The starting design is an 84-residue minibinder that lays two helices against a DUF2019 domain-containing protein from Aurantimonadaceae. Every structure and binding outcome here is computed rather than measured.

Target sequence: MSSLSLKHLDSATVEELLEDYIRVSLRQHDFSLDGDFHAFNATVPRQIALEAELKRRDGDQRRALLRLFDHPKMQVQLNAARATRSAAPEASRRKLQEIAESRYYPMAADAGMSLHAWDQGIWKPD

Starting design: MDEIIKLFLRYLIEELRKSKGEDAKEIIKELGNGVKRFAKSDGIPNADELAEAVEEILEKVRKGEKYKTKEEIIKLLYDFLKKS

Backbone model:
């Protein structure tokens, strides 16, 4: 199944957006294993576009990403936990703390820095 | 920017102290990669500037670190923290 184009995200169902979000996150996981920081970063615009489309949906469908907290790949868990900071702050914080305390790098570092930026007001709710 | 860099340095020091001691170089590398990913993923203002500053700090740590202990690396990071 090919990825959704950025121009067609507004016609996708929430389930199709979640499936693509998982695919992007799994690609990020593979790039992290290879140490390919540039390839990882090239995926970030699509991740952001998917999160923005979920936010635009009625009722802020970023909450649908909570279902990914139980995904077996930590990169998927991390992306979902960060994406839900505004929509589900208590669940998001708990999951980020869990990932940070696992010390499974680099995901744990990403989570720890996200928590610090949140606590210091550098990241602001939207 | 200086506040975000200070947060990174404090976070790095904390994680190094928690480590079992043998992989400080790898921990530094992975923490830096995590912070660079964090900056891009979170939409932090001037994320590219932060990523560049983080990489410069990590490179300075790596340059002298071939034989450094974890405690020596923590001392170097404290010195960076004090310079601002």
């Amino acid at each position: 199944m090919s990825s959704l184009s950025l121009k067609h995200l507004d016609s996708a169902t929430v389930e199709e957006l979640l499936e693509d979000y998982i695919r992007v996150s799994l690609r990020q996981h593979d790039f992290s294993l290879d140490g390919d920081f540039h390839a990882f970063n090239a995926t970030v615009p699509r991740q952001i576009a998917l999160e923005a489309e979920l936010k635009r949906r009625d009722g802020d469908q970023r909450r649908a990403l909570l279902r990914l907290f139980d995904h077996p790949k930590m990169q998927v868990q991390l992306n979902a936990a960060r994406a839900t900071r505004s929509a589900a702050p208590e669940a998001s914080r708990r999951k980020l703390q869990e990932i940070a305390e696992s010390r499974y790098y680099p995901m744990a570092a990403d989570a720890g820095m996200s928590l610090h930026a949140w606590d210091q007001g550098i990241w602001k709710p939207d | 920017m200086d506040e975000i860099i200070k947060l990174f340095l404090r976070y790095l020091i904390e994680e190094l102290r928690k480590s079992k001691g043998e992989d400080a170089k790898e921990i530094i590398k992975e923490l830096g990669n995590g912070v660079k990913r964090f900056a891009k993923s979170d939409g932090i203002p001037n994320a590219d500037e932060l990523a560049e500053a983080v990489e410069e700090i990590l490179e300075k740590v790596r340059k002298g670190e071939k034989y450094k202990t974890k405690e020596e690396i923590i001392k170097l990071l404290y010195d960076f923290l004090k310079k601002s």

On the binder's first helix, Ile4, Leu7 and Tyr11 cover a strip of the target that includes Met113, His116 and Ile122. On its second helix, Glu30 and Leu31 rest against target Tyr105, and Phe38 meets target Met113 and Ala117. Binder Arg37 reaches in beside target Phe37 and Phe40 to pair with Asp110, while binder Asp42 forms salt bridges with target Arg82 and Arg85. This design is the current lead until a variant beats it.

The first variant changes lysine 18 to arginine and aspartate 42 to glutamate, and predicted binding holds. Binder Lys18 only grazes target Arg103, and arginine brings a like charge close to it. Glu42 keeps the salt bridges to target Arg82 and Arg85, so either acid appears to reach. Neither mutation is kept.

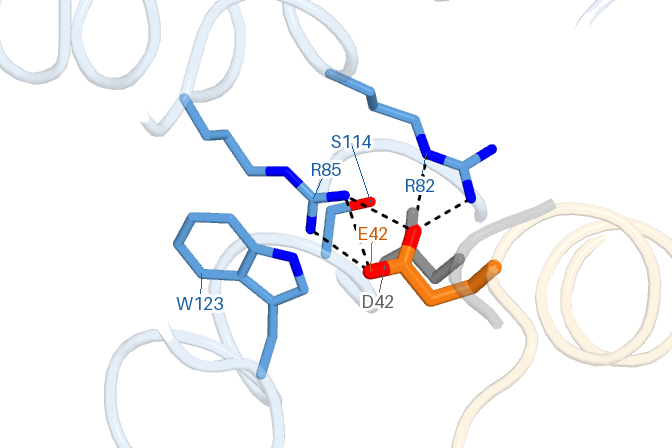
Aspartate 42 to glutamate beside target Arg82 and Arg85, with the old side chain in gray, the new one in orange and target residues in blue. In every panel, a dashed line is a polar contact in that particular model; a bond that most other predictions lack is treated as absent in the text.

There is reason to expect that leucine 7 to phenylalanine, lysine 40 to arginine and serine 41 to proline together make binding much weaker. In the lead, Leu7 lies against target His116 and Gln120, Lys40 meets target Asn41, and Ser41 makes only glancing contact. The variant cannot be placed reliably on the target. Proline tends to disrupt helices, making it a plausible culprit, but its effect is not isolated.

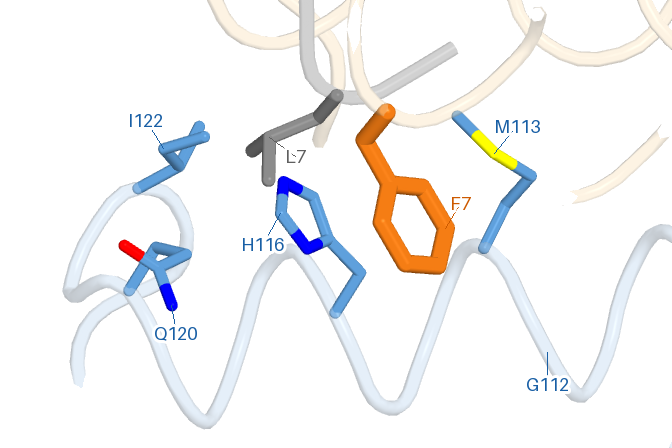
Leucine 7 to phenylalanine near target Met113, His116 and Gln120.

The short version for lysine 18 to tyrosine: likely far worse binding. The lysine hardly engages target Arg103, yet the tyrosine variant has no dependable bound structure. The contacts do not explain so large a loss.

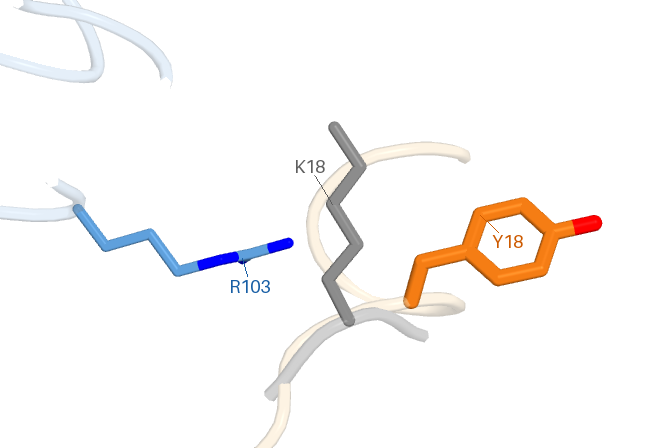
Lysine 18 to tyrosine near target Arg103.

For the variant combining arginine 37 to leucine, phenylalanine 38 to tyrosine and serine 41 to arginine, predicted affinity declines. Its placement is uncertain, so any reason is an inference from the lead. Leucine cannot reproduce Arg37's polar bonds to target Gln75 and Asp110, tyrosine adds a hydroxyl to an already packed ring, and Arg41 could bring positive charge near target Arg82.

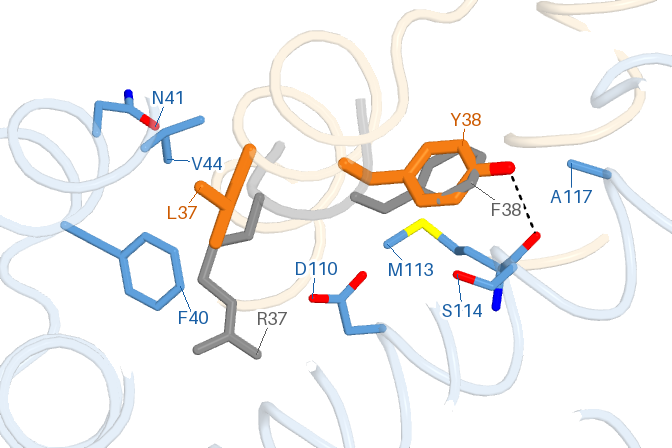
Arginine 37 to leucine and phenylalanine 38 to tyrosine among target Phe40, Asp110 and Met113.

Applied to the current lead, arginine 37 to glutamine strongly favors predicted binding. Gln37 gives up the salt bridge but stays against target Phe37 and Phe40, keeps the hydrogen bond to Gln75, and forms hydrogen bonds to Ser32 and Asp110. Binder Asp42 also gains one to target Ser114. An amide can both donate and accept hydrogen bonds, which may suit this partly aromatic, partly polar pocket better than a long, charged arginine. This variant becomes the current lead.

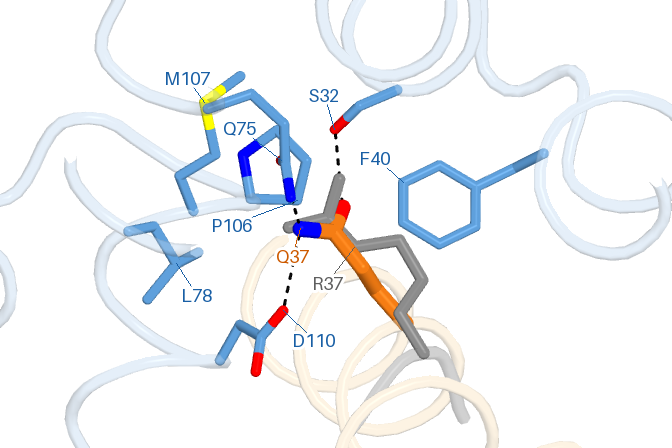
Arginine 37 to glutamine among target Ser32, Phe40, Gln75 and Asp110.

Changing glycine 43 to glutamine leaves modelled affinity about the same. The glycine sits in a binder loop with no lasting target contact, whereas glutamine reaches target Ile48. That extra touch brings no evident benefit, and the lead stands.

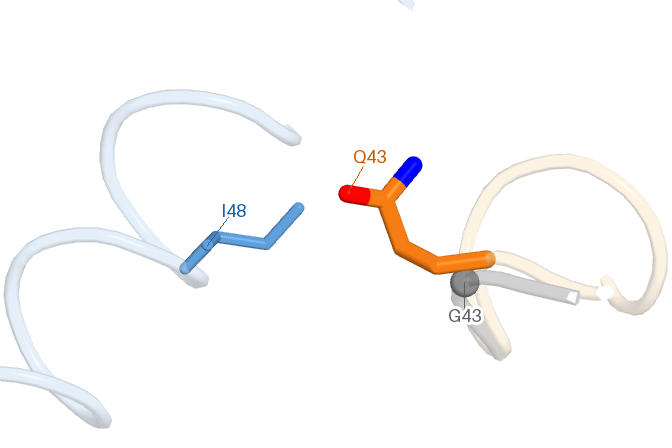
Glycine 43 to glutamine near target Ile48.

The next variant changes lysine 18 to glutamate, lysine 40 to tyrosine and aspartate 42 to glutamate: predicted binding improves. Glu18 brushes target Arg103, now with a complementary charge, and Tyr40 takes over the contact with target Asn41. In the lead, Asp42 touches target Arg82 but forms a salt bridge only with Arg85. The longer Glu42 bridges to both and reaches target Trp123, though the hydrogen bond to Ser114 goes. Better charge matching may contribute, but no single mutation can take the credit. All three carry forward.

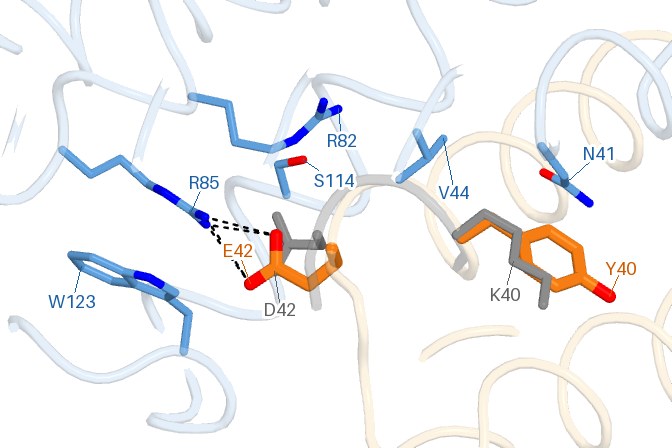
Aspartate 42 to glutamate and lysine 40 to tyrosine, with target Asn41, Arg82, Arg85 and Trp123.

Phenylalanine 8 to valine, asparagine 33 to aspartate and glycine 43 to isoleucine are together expected to make binding neither stronger nor weaker. Val8 settles against target Met113, which Phe8 only skims. Asp33 keeps the contact with target Phe37, and Ile43 reaches target Ile48. Elsewhere, binder Ser41 gains a hydrogen bond to target Arg82, while binder Glu15 and Glu42 lose salt bridges to target Arg103 and Arg82, respectively. Gains and losses may cancel, and the lead is unchanged.

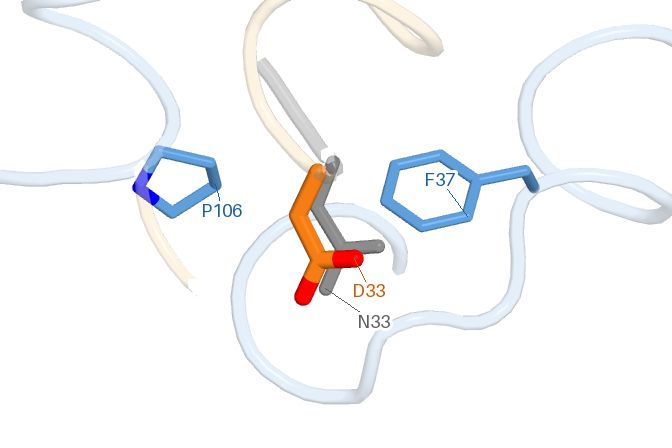
Asparagine 33 to aspartate near target Phe37 and Pro106.

The short version for isoleucine 4 to valine with glutamate 42 to isoleucine: likely worse binding. Val4 still meets target Ile122, but Ile42 loses the salt bridges to target Arg82 and Arg85 and the contact with Trp123. Removing the acid is the likelier cause, since a hydrocarbon side chain cannot balance the arginines' charge.

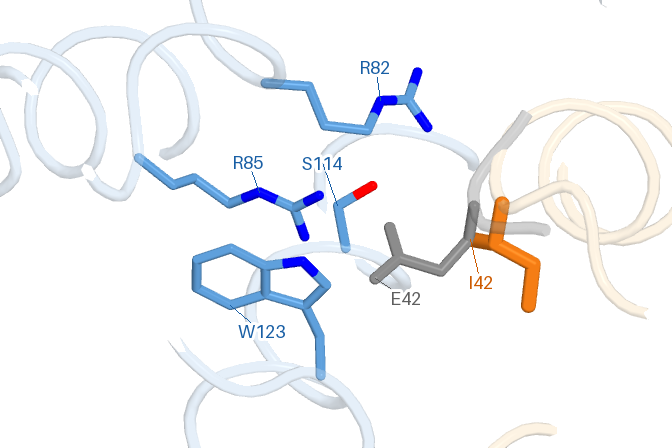
Glutamate 42 to isoleucine near target Arg82, Arg85 and Trp123.

For the variant with methionine 1 to glycine and phenylalanine 8 to valine, computed affinity improves. Neither residue at binder position 1 holds a target contact. Val8 again sits more firmly against target Met113, while binder Val35 loosens its contact there. The smaller side chain may fit better, but it also appeared in a neutral variant and is not tested alone. Both mutations join the current lead.

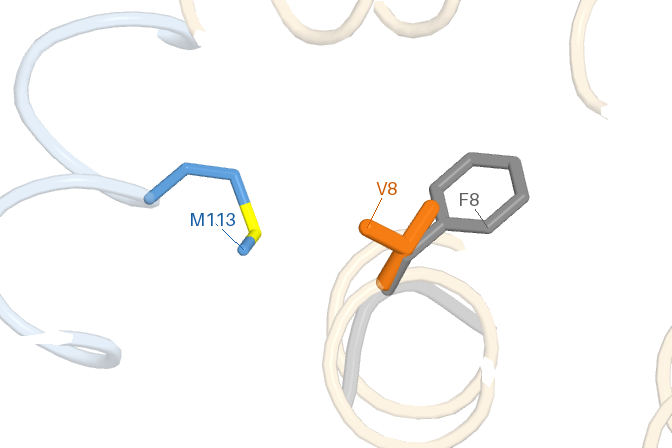
Phenylalanine 8 to valine beside target Met113.

Applied to the current lead, glycine 34 to methionine, lysine 36 to leucine and tyrosine 40 to glutamine strongly disfavor predicted binding. No trustworthy bound arrangement emerges. In the lead, Gly34 lies just off target Pro106, Ala109 and Asp110, so there may be no room for methionine. Disturbing Lys36's contact with target Phe37, or Tyr40's with target Asn41, could also matter.

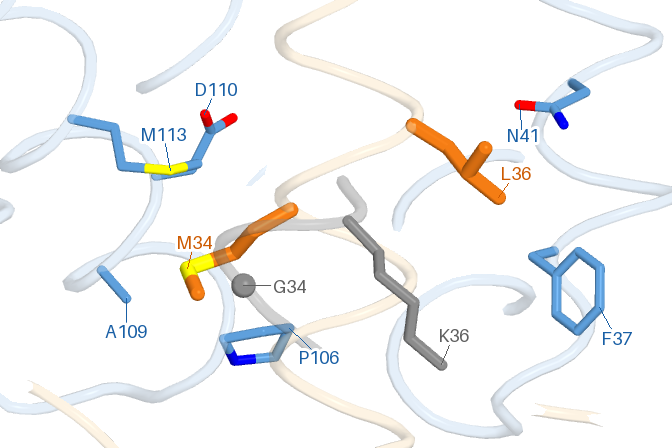
Glycine 34 to methionine and lysine 36 to leucine near target Phe37, Pro106, Ala109 and Asp110.

Changing isoleucine 4 to arginine and tyrosine 11 to leucine sharply decreases modelled affinity. Arg4 loses a faint contact with target Ile122. Tyr11 spreads over target Ala109, Gly112, Met113 and His116, whereas Leu11 trades the first two for Ala117 and Ile122. The binder shifts, and its Leu7 leaves target Met113, His116 and Gln120. A broad ring lying over the target's small alanine and glycine may help hold the helix in place, though the arginine could share the blame.

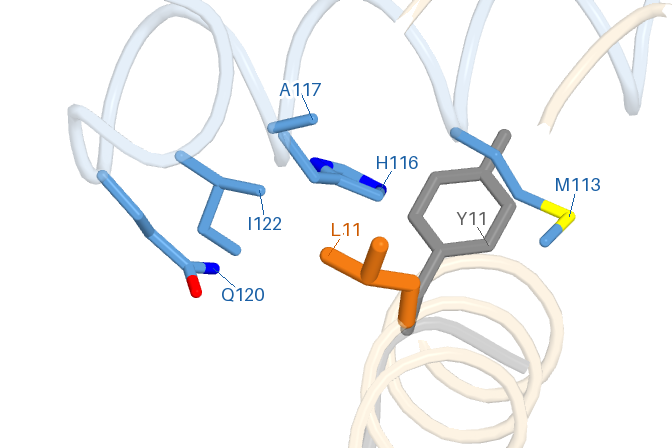
Tyrosine 11 to leucine, with the old binder laid onto the new pose, near target Met113, His116, Ala117 and Ile122.

Another variant changes tyrosine 11 to tryptophan, glutamate 30 to alanine and serine 41 to asparagine: predicted binding holds. Trp11 covers the same target residues as tyrosine, consistent with a patch that suits aromatic rings. Ala30 still touches target Tyr105, although binder Leu31 no longer does. Binder Asn41 presses closer to target Phe40 and Arg82 and hydrogen bonds to Asn79, while binder Glu42 loses its bridge to Arg82. These mutations are not kept.

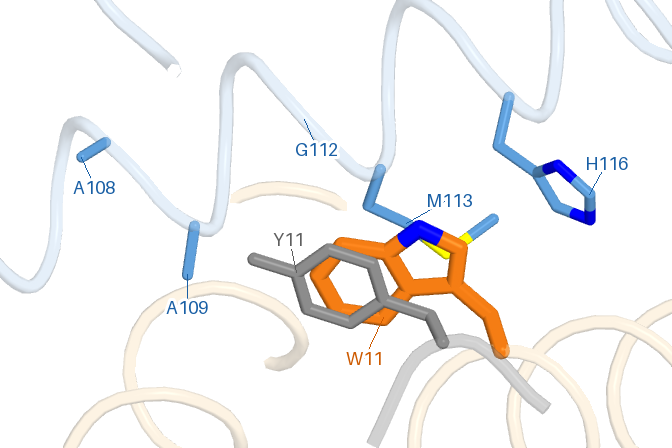
Tyrosine 11 to tryptophan with target Ala109, Gly112, Met113 and His116.

There is reason to expect that leucine 50 to lysine makes binding weaker. This position is on the binder's third helix, and neither side chain steadily engages the target. Even so, contacts rearrange: binder Leu7 trades target Gln120 for Ala117 and Ile122, and binder Glu42 leaves target Trp123. The charge may disturb the binder's own packing, but the interface offers no direct explanation.

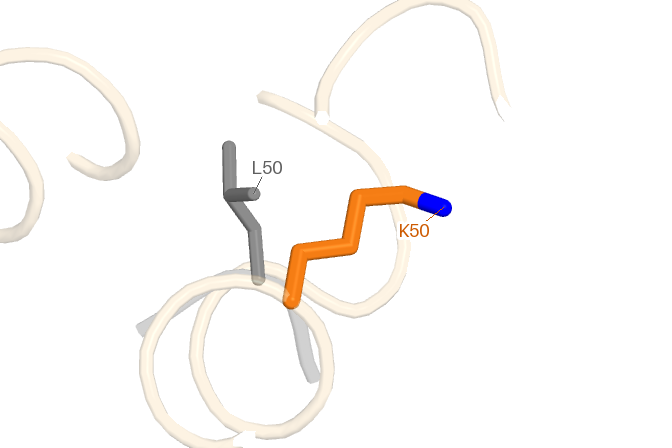
Leucine 50 to lysine, with no target residue close enough to draw.

The short version for glycine 43 to glutamine, now tried on the newer lead: likely no change in binding. Glutamine again reaches target Ile48 where glycine has no stable contact, and again the lead stays.

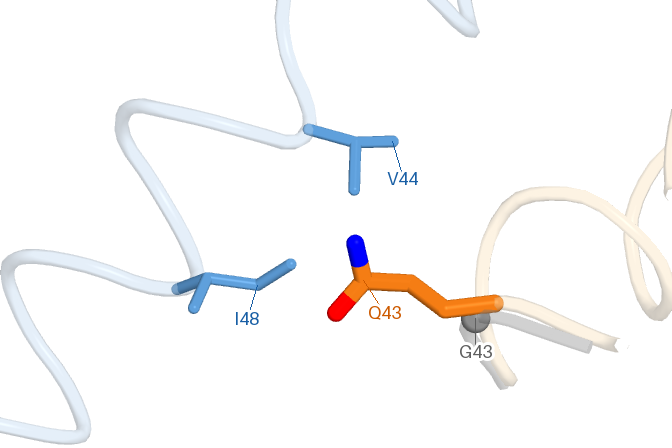
Glycine 43 to glutamine near target Val44 and Ile48.

For the valine 35 to alanine variant, predicted affinity holds steady. On the second helix, Ala35 rests against target Met113, which the lead's valine only grazes. Binder Glu15 and Glu42 gain hydrogen bonds to target Tyr105 and Ser114, while Leu7 and Glu42 lose contacts with target Gln120 and Trp123. The exchange appears even, and valine stays.

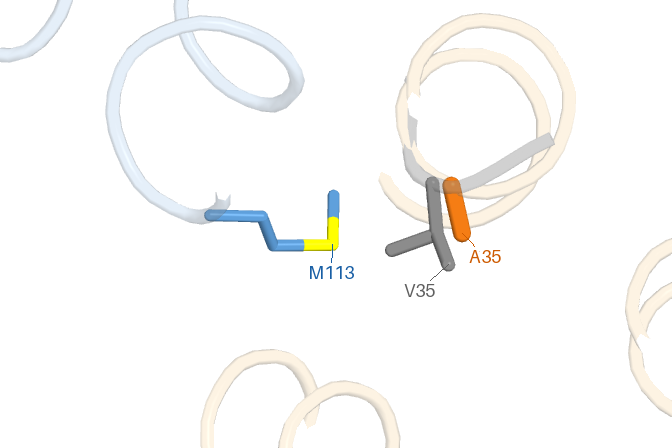
Valine 35 to alanine beside target Met113.

The best design overall carries methionine 1 to glycine, phenylalanine 8 to valine, lysine 18 to glutamate, arginine 37 to glutamine, lysine 40 to tyrosine and aspartate 42 to glutamate. It is predicted to bind far better than the start, with a confidently modelled interface.

Final design: GDEIIKLVLRYLIEELRESKGEDAKEIIKELGNGVKQFAYSEGIPNADELAEAVEEILEKVRKGEKYKTKEEIIKLLYDFLKKS

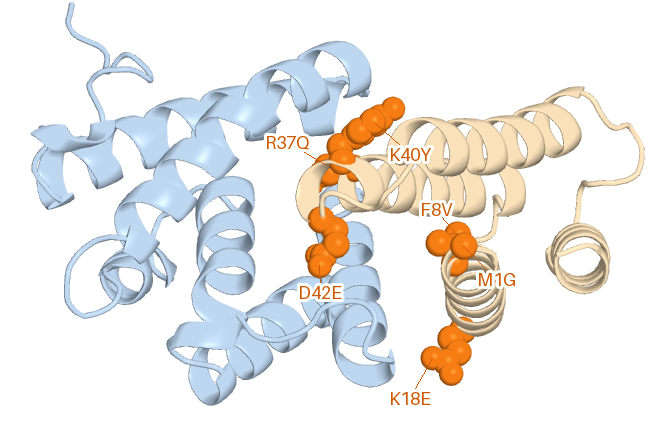
The whole final complex, with the target in pale blue, the binder in pale orange and side chains that differ from the start as orange spheres.

The predictions favor a binder that surrounds target Met113 with nonpolar side chains and matches the polar sites nearby. The clearest preference is glutamine at binder position 37, hydrogen bonding to target Ser32, Gln75 and Asp110. An acid at position 42 suits target Arg82 and Arg85, and an aromatic ring at position 11 appears to suit the patch over target Ala109 and Gly112. Binder Leu7, Val8 and Phe38 complete the packing around Met113, with Glu30 and Leu31 against target Tyr105 and Tyr40 against target Asn41.

The same predictions argue against tyrosine at binder position 18 and lysine at 50, and show no clear reward for extra contact from 43. More tentatively, because these mutations came with others, they favor avoiding bulk at 34, proline at 41, loss of the ring at 11, and purely hydrophobic side chains at 37 or 42.